Mutating an antibody Fv against a bacterial glycosyltransferase

The starting design is an antibody Fv that sits across a helix and an adjoining arginine-rich loop of its target, a bacterial glycosyltransferase family 2 protein. All structures here, and all verdicts on whether a mutation helps or harms binding, are computed rather than measured.

Target sequence: MALVDILIPTYGRKTGLAVVLTSLFGQTFSDFNVIVSDQTKEGETYLESIEIQTLAQALRWQGHEVTLHRHLPRRGLAEQRQFLLEQSSAPYVHYLDDDVLLDPSALHAC

Starting design: VH: EVQLQESGAELMKPGASVKISCKATGYTFTKGAIEWIKQRPGHSLEWIGEIYPKSGITYYNEKVKGKVTFTADASSNTAYMQLSSLTSEDSAVYYCARLDSDGIYWGQGTTLTVSS VL: DIELTQSPATLSVTPGDSVSLSCRASQSIDEILHWYQQKSHESPRLLIKYANELDSGIPSRFSGSGSGTDFTLSINSVETEDFGVYFCQQLDQDPSTFGGGTKLDIK

Predicted starting complex, target first:
């Protein structure tokens, strides 16, 4: 269990997800895990892509737990955020949209 | 059973600020968002935004940017909405609601009247 | 923002009539639409979740259908307690939005 869980909702935005995951490598705060929820249709999902899997594994090599959920059927952003919260057991959580690039010190504010 | 109890009706002058409360019972307060919804007389419902009490993270409708601030106090199981720089267009019933995976539960509403 | 257009604005019926209320979205929201009933001076009451799922305790005379952009709430054999205003809500994207409402009046 880390101090912070980073909660990332994604839907049809593979490149956005990749950019957000990449920005987590530059964080100076290291006590976090990552939980991703994807509502992209089966057949169009990108969680199994080599790009996303490689980024997840690289974060795991840095010592983070990375959990990728295919959360279907699609129930919308509000339900997806609620689902992500229910998956977390950390004392603190931080929602991170798949179009946001964090500066290196963003997580220290938690 | 989930219950949301809002604070009582408010009569305010233009330019003032007001803080409406929403006390939650019957569930784990930090395990779900509190939604805020506005309804002007004779109008439809308008989503104002939401707060996640565990993190304090908020999402606001862009139409209310700078007007509204959400807070939450986990020790009292209470969410708050503060409206600033009140005008007559802020006169409405304000609902809090709980969103979870099972559905949505509404408070009874708080009537705000802003009169000059 | 996703716009929801409800029609008709007002519907006057006699108890026992069957009615259909329309909600149209400006873009596809799949099935991520709820229906509410609101009586005068009351908070909204959830009727239908996700286009077609009846909420617990709601009479079976209510039903919902549709997906994508076109949604329908049906009331089979309207009862006197059904009069009020009906709203649809999309929860697919922020900001969540509501339709303008359909007022169901007694004729």
């Amino acid at each position: 269990m880390a101090l912070v869980d980073i909660l990332i909702p994604t839907y049809g935005r593979k490149t956005g997800l990749a950019v957000v995951l990449t920005s987590l490598f530059g964080q100076t705060f290291s006590d976090f895990n990552v939980i991703v929820s994807d509502q992209t249709k089966e057949g169009e999902t990108y969680l199994e892509s080599i790009e996303i899997q490689t980024l997840a594994q690289a974060l795991r090599w840095q010592g983070h737990e990375v959990t990728l959920h295919r959360h279907l059927p699609r129930r919308g952003l509000a339900e997806q955020r609620q689902f992500l919260l229910e998956q977390s057991s950390a004392p603190y959580v931080h929602y991170l949209d798949d179009d946001v690039l964090l500066d290196p010190s963003a997580l220290h504010a938690c | 059973e989930v219950q949301l109890q809002e604070s009582g009706a408010e009569l305010m002058k233009p330019g003032a600020s007001v803080k409406i409360s929403c006390k939650a019972t019957g569930y784990t307060f930090t395990k779900g968002a509190i939604e805020w919804i506005k309804q002007r007389p004779g109008h439809s419902l308008e989503w104002i935004g939401e707060i996640y009490p565990k993190s304090g993270i908020t999402y606001y409708n862009e139409k209310v940017k700078g007007k509204v601030t959400f807070t939450a106090d986990a020790s009292s199981n209470t969410a708050y909405m503060q409206l600033s720089s009140l005008t007559s267009e802020d006169s409405a019933v304000y609902y809090c609601a709980r969103l979870d995976s099972d559905g949505i539960y509404w408070g009874q509403g708080t009537t705000l009247t802003v009169s000059s | 923002d996703i716009e929801l257009t409800q029609s008709p604005a007002t519907l006057s019926v006699t108890p026992g009539d069957s009615v259909s209320l329309s909600c149209r979205a400006s873009q596809s929201i799949d099935e991520i639409l709820h229906w509410y009933q609101q009586k005068s001076h009351e908070s909204p009451r959830l009727l239908i979740k996700y286009a077609n799922e009846l909420d617990s305790g709601i009479p079976s005379r209510f039903s919902g259908s549709g997906s994508g952009t076109d949604f329908t709430l049906s009331i089979n054999s309207v009862e006197t307690e059904d009069f009020g205003v009906y709203f649809c809500q999309q929860l697919d994207q922020d900001p969540s939005t509501f339709g303008g409402g359909t007022k169901l009046d007694i004729k």

Numbering runs sequentially along each chain. Antibody residues are marked VH or VL, and unmarked residues belong to the target.

Acidic antibody side chains form salt bridges with the target's arginines: VL Asp30 and VL Asp92 with Arg74, VL Glu53 with Arg75, and VH Glu50 and VL Asp94 with Arg81 on the helix. VH Tyr52 and VH Tyr59 also lie against Arg81, while VH Lys54, VH Ser55 and VH Ile57 cover the strand from Val93 to Tyr95. This design is the current lead, and each round is built on the current lead and compared with it.

Round 1 tries VH Tyr59His/Asp100Leu/Ser101Gly, and predicted binding is essentially unchanged. VH His59 rests on Arg81 as the tyrosine did. VH Leu100 meets Ala78, Glu79 and Gln82, where the aspartate only grazed Gln82, and VH Gly101 stays peripheral. The added packing brings no net benefit, and the mutations are not kept.

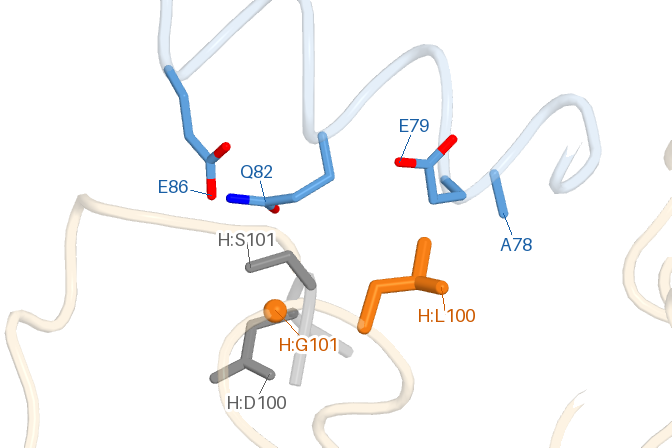
VH Asp100Leu/Ser101Gly, with old side chains in gray, new ones in orange, and target Ala78, Glu79, Gln82 and Glu86 in blue. Each close-up shows one of several predicted models, with close polar atoms joined by dashes; the text counts only contacts that most of the models share.

In round 2, VH Ile57Tyr/Leu99Phe with VL Tyr50Trp also leaves predicted binding about the same. VH Tyr57 adds a hydrogen bond to the Tyr95 backbone, but VH Phe99 loses the leucine's contact with Ala78. VL Trp50 takes over the packing against Arg75. Gain and loss may cancel, and the current lead stands.

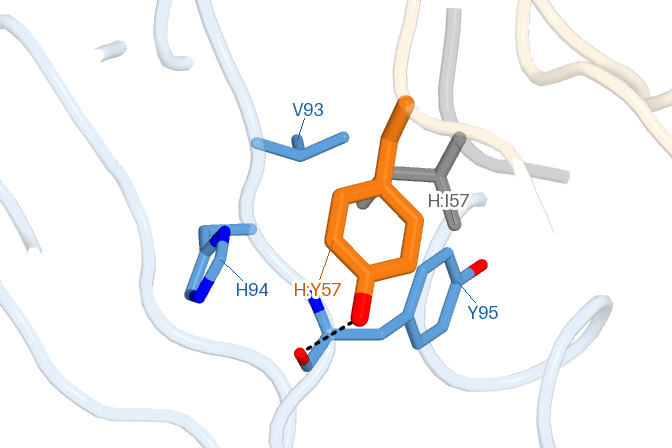
VH Ile57Tyr beside target Val93, His94 and Tyr95.

Round 3 makes VL Asp92Pro, and predicted binding is reduced. The aspartate paired with Arg74 and made a main-chain hydrogen bond with Leu77. Proline lacks an amide hydrogen and restricts the backbone, so it may distort this loop, although the mutant complex is too uncertain to show how. It is discarded.

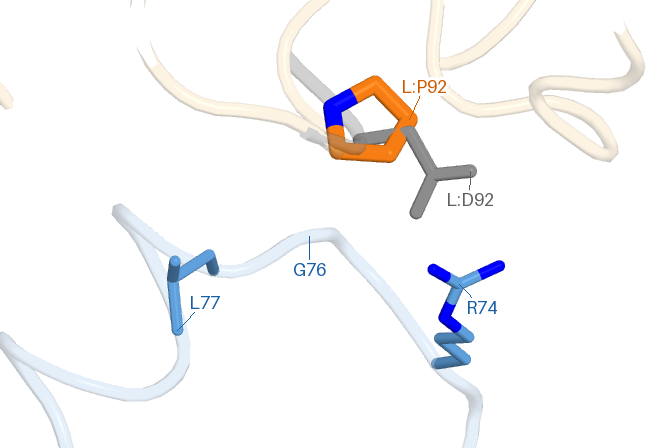
VL Asp92Pro near target Arg74, Gly76 and Leu77.

Round 4 combines VH Tyr59Leu with VL Asp30Ser/Asp92Tyr and comes out behind in the prediction. The mutations remove a ring from Arg81 and strip Arg74 of its acidic partners. Either loss could matter, but no reliable binding arrangement emerges to distinguish them, and the set is dropped.

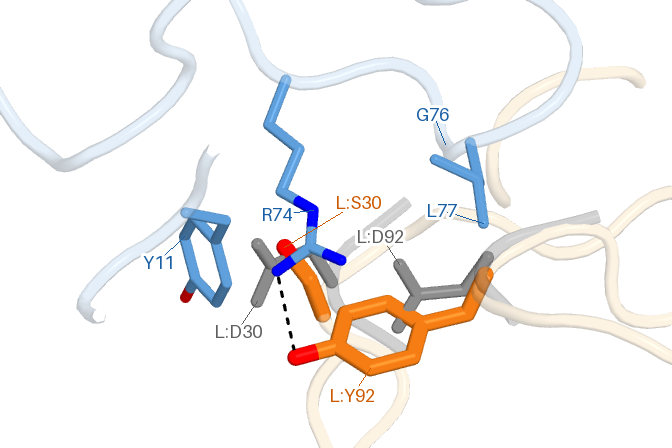
VL Asp30Ser/Asp92Tyr with target Tyr11, Arg74, Gly76 and Leu77.

Round 5 combines VH Tyr59Phe with VL Ile32Glu/Leu91Ile and comes out ahead in the prediction. VH Phe59 keeps Arg81 and also reaches Tyr95. VL Glu32 hydrogen bonds to the backbone of Gly76, where isoleucine only packed. VL Ile91 replaces a loosely engaged leucine, settling against Gly76 and bonding main chain to main chain with Leu77. Elsewhere, VH Tyr52 trades Tyr95 for Gln82, Leu85 and a bond to the Ala78 backbone, while VH Lys31 and VH Lys54 lose their bonds to Gln82 and Ala90, respectively. No single mutation can be credited, and all three enter the current lead.

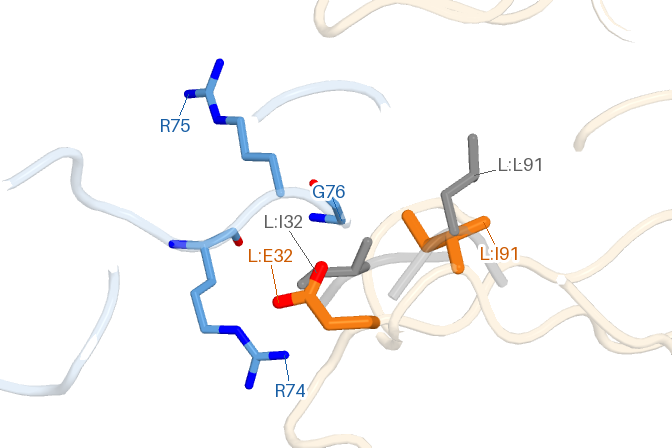
VL Ile32Glu/Leu91Ile beside target Arg74, Arg75 and Gly76.

Round 6 makes VH Ser55Lys, and predicted binding is greatly improved. The serine hardly reached Leu85 and Val93. Lysine lies along Leu85 and hydrogen bonds to the backbone of Ala90 and Pro91, and the VH Thr30 backbone gains a bond to Gln82. Lysine probably suits this site because its hydrocarbon stem can cover a leucine while delivering an amino group to the loop's carbonyl oxygens. This variant becomes the current lead.

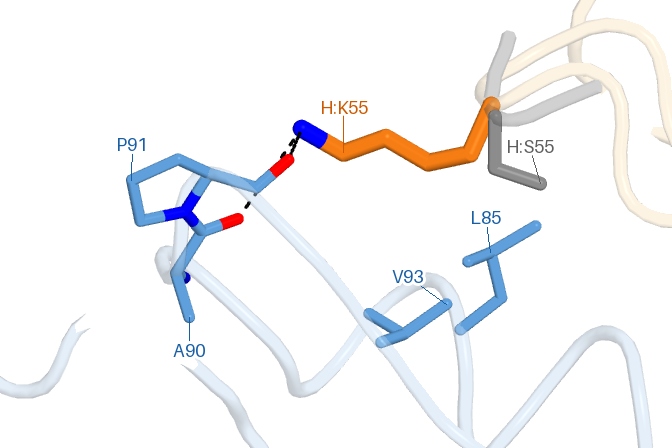
VH Ser55Lys with target Leu85, Ala90, Pro91 and Val93.

In round 7, VH Tyr52Trp/Phe59Thr with VL Tyr50Phe falls far behind in the prediction. VH Trp52 stays on the helix but gives up Leu85 and the bond to Ala78. The small VH Thr59 loses Tyr95 and scarcely meets Arg81. VL Phe50 still covers Arg75 but lacks the hydroxyl that could explain the tyrosine's bond to that residue's backbone in the current lead. Each position loses something, and none of the mutations is kept.

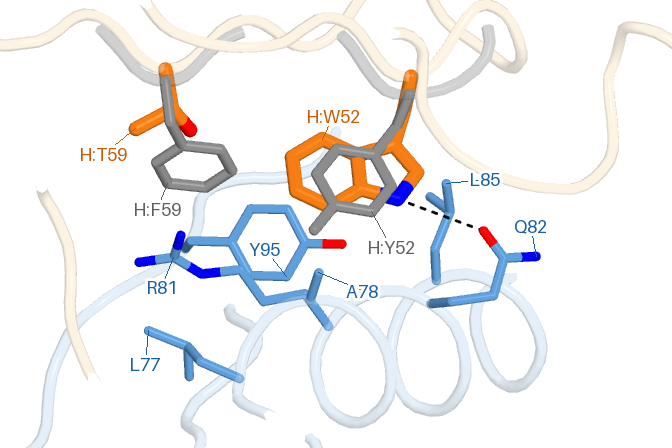
VH Tyr52Trp/Phe59Thr facing target Ala78, Arg81, Gln82, Leu85 and Tyr95.

Round 8 introduces VH Tyr52Asn/Ser101Asn and VL Asp94Arg, which sharply reduce predicted binding. The new contacts cannot be assigned with confidence. VH Ser101 had no stable contact to lose, so the likelier causes are removal of the VH Tyr52 ring from the helix and a positive charge where VL Asp94 had paired with Arg81. The current lead is retained.

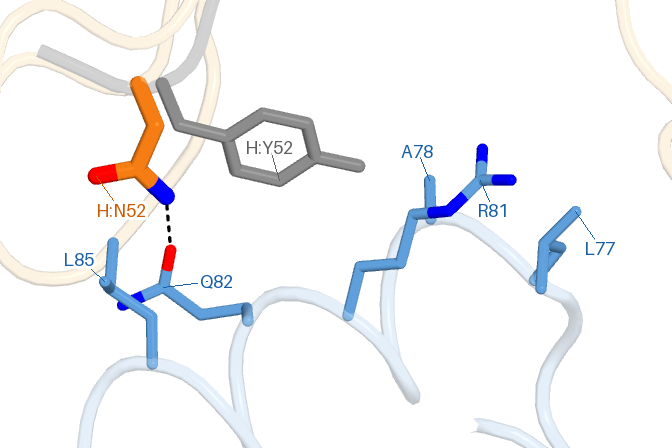
VH Tyr52Asn near target Leu77, Ala78, Arg81, Gln82 and Leu85.

Round 9 tests VH Tyr52His alone, and predicted binding is about unchanged. Histidine forgoes Leu85 and the bond to the Ala78 backbone, but it sits against Ala78, Arg81 and Gln82 and hydrogen bonds to Gln82. A smaller polar ring thus appears able to stand in for tyrosine. The current lead stays as it is.

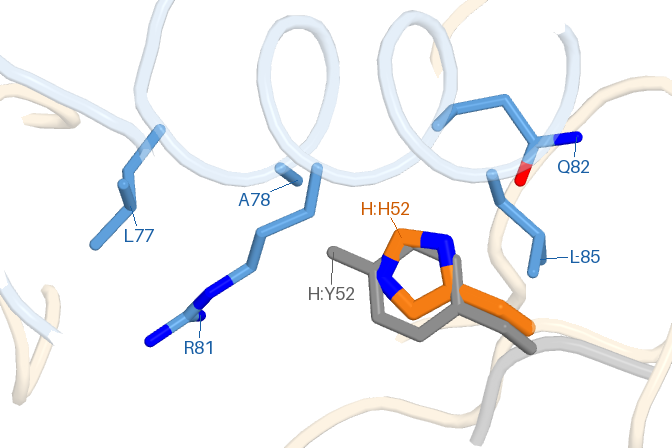
VH Tyr52His beside target Leu77, Ala78, Arg81, Gln82 and Leu85.

With VL Asp30Val/Glu53Leu/Asp94Leu in round 10, predicted binding is greatly reduced. These positions lose their salt bridges to Arg74, Arg75 and Arg81, and VL Val30 cannot keep the aspartate's hydrogen bond to Tyr11. The losses spread to the VH Glu50 salt bridge and to the bonds that VL Tyr50 and VL Ile91 made with the target backbone. VL Leu94 does reach Leu77, but hydrophobic contact seems a poor substitute for charge pairing on so basic a surface. The set is rejected.

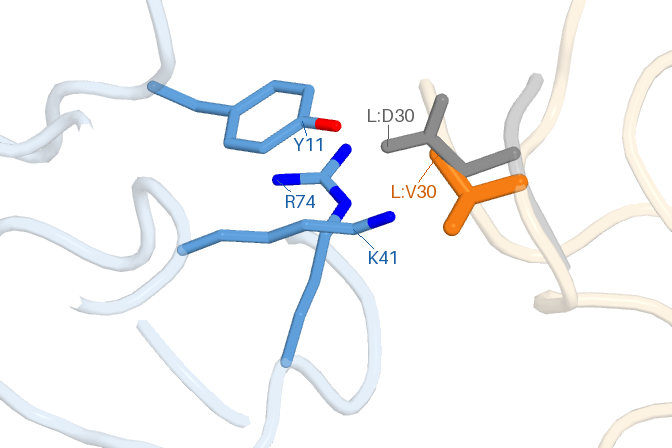
VL Asp30Val with target Tyr11, Lys41 and Arg74.

Round 11, VH Lys31Tyr/Phe59Asp/Ser101His, comes out far behind in the prediction. VH Tyr31 remains marginal, VH His101 gains contact with Arg75, and VH Asp59 forms a salt bridge with Arg81. However, the ring that spanned Arg81 and Tyr95 is gone, and VH Tyr52 loses Leu85 and its bond to Ala78. The new ion pair apparently cannot repay these losses, and the mutations are set aside.

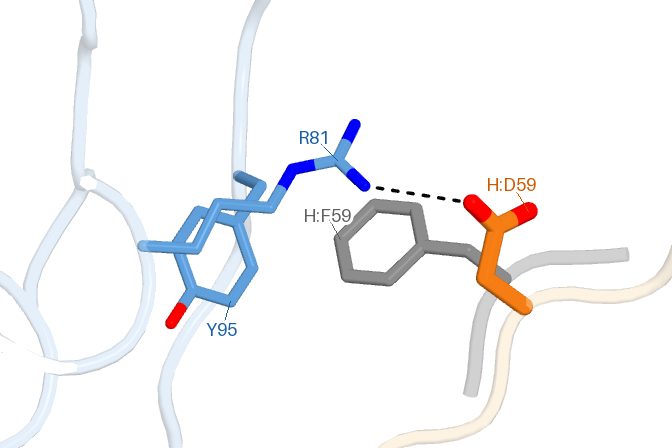
VH Phe59Asp beside target Arg81 and Tyr95.

Round 12 tries VH Glu35Phe/Tyr52Thr/Lys55Phe, and predicted binding is much reduced. VH Phe35 makes firmer contact with Ala78, but VH Thr52 no longer holds the helix. VH Phe55 lies against Leu85, Tyr92 and Val93, yet cannot donate the lysine's hydrogen bonds to Ala90 and Pro91. The losses at VH 52 and VH 55 plausibly outweigh the new packing, and the current lead stands.

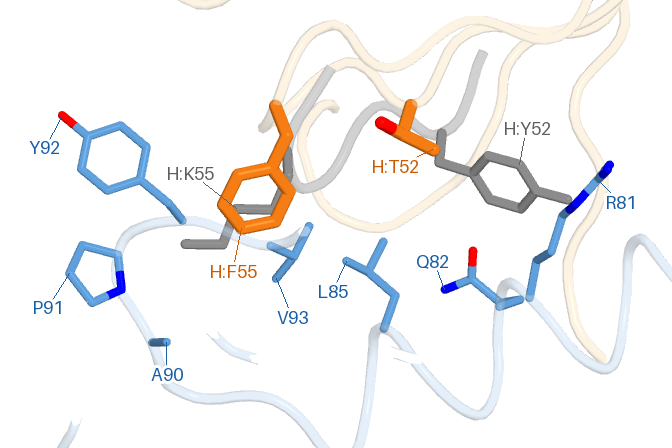
VH Tyr52Thr/Lys55Phe with target Arg81, Gln82, Leu85 and Ala90 through Val93.

Round 13 joins VH Tyr52His to VL Glu32Ile/Asp92Asn, and predicted binding is improved. VH His52 again bonds to Gln82. VL Ile32, a return to the starting residue, keeps packing against Arg74 but gives up the glutamate's salt bridge to it and the bond to Gly76. VL Asn92 replaces its own salt bridge to Arg74 with side-chain and backbone hydrogen bonds, and also touches Tyr11. Meanwhile, VL Asp30 switches from Arg74 to Lys41. Since the histidine alone was neutral, the gain probably involves the VL mutations, though their shares are unknown. All three are carried forward.

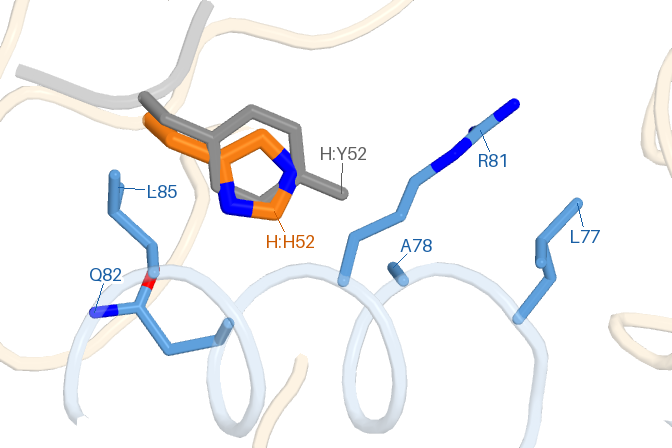
VH Tyr52His among target Leu77, Ala78, Arg81, Gln82 and Leu85.

In round 14, VH Phe59Gln greatly reduces predicted binding. Glutamine still meets Arg81 but loses Tyr95. VH Glu50 and VH His52 also slip off Ala78 and VH Thr30 loses its bond to Gln82, despite some contacts gained elsewhere. This isolated change suggests that a ring matters at VH 59, in keeping with the earlier sets containing leucine, threonine or aspartate there. Phenylalanine stays.

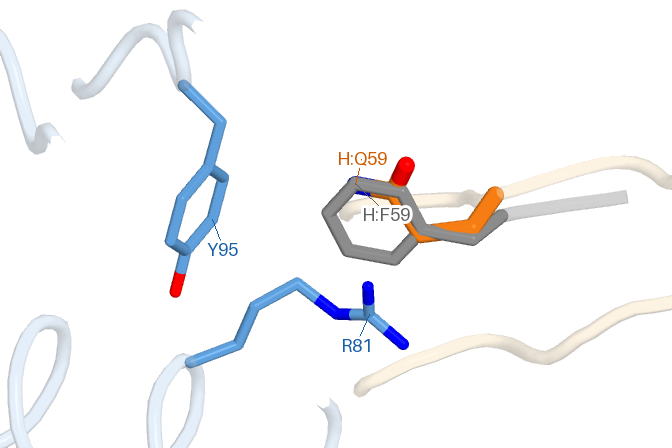
VH Phe59Gln beside target Arg81 and Tyr95.

Round 15 makes VL Asn92His, with predicted binding essentially unchanged. Histidine preserves the contact with Tyr11 and the hydrogen bonds to Arg74, and its extra packing against that arginine brings no clear advantage. The asparagine is retained.

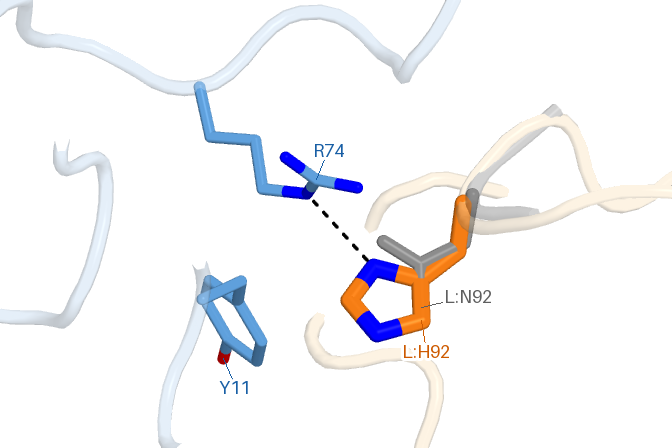
VL Asn92His with target Tyr11 and Arg74.

The best design overall is the one from round 13, which comes out far ahead of the start in the prediction and has a confidently modelled interface. It carries VH Tyr52His/Ser55Lys/Tyr59Phe and VL Leu91Ile/Asp92Asn.

Final design: VH: EVQLQESGAELMKPGASVKISCKATGYTFTKGAIEWIKQRPGHSLEWIGEIHPKKGITFYNEKVKGKVTFTADASSNTAYMQLSSLTSEDSAVYYCARLDSDGIYWGQGTTLTVSS VL: DIELTQSPATLSVTPGDSVSLSCRASQSIDEILHWYQQKSHESPRLLIKYANELDSGIPSRFSGSGSGTDFTLSINSVETEDFGVYFCQQINQDPSTFGGGTKLDIK

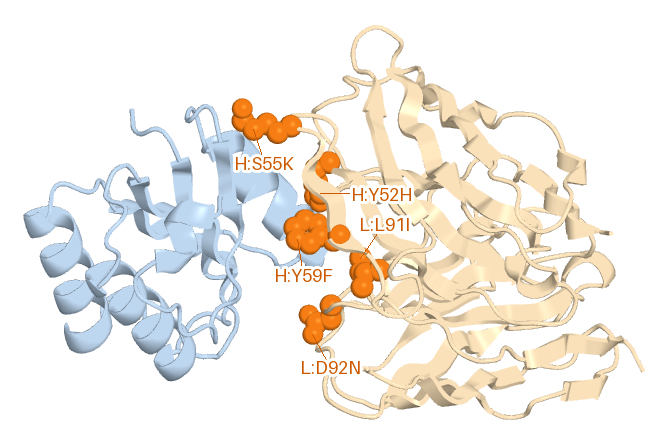
The whole final complex, with the target in pale blue, the Fv in pale orange, and side chains that differ from the start as orange spheres.

Against this target, the predictions most clearly favor lysine at VH 55, reaching across Leu85 to the backbone of Ala90 and Pro91, and a ring at VH 59, where phenylalanine spans Arg81 and Tyr95. At VH 52 they favor tyrosine or histidine, each of which both covers the helix and hydrogen bonds to it.

Around the target's basic residues, the favored design keeps acids at VH 50, VL 30, VL 53 and VL 94, while VL Tyr50 and VL Ile91 bond to the backbone of Arg75 and Leu77. Charge is not needed everywhere: isoleucine serves at VL 32 when asparagine or histidine at VL 92 hydrogen bonds to Arg74.

The predictions argue against proline at VL 92 and the non-aromatic residues tried at VH 59. Less certainly, because the mutations came in groups, they also disfavor small polar residues or tryptophan at VH 52, phenylalanine at VH 55, and replacing the VL acids at 30, 53 and 94 with hydrophobic residues or reversing the charge at VL 94.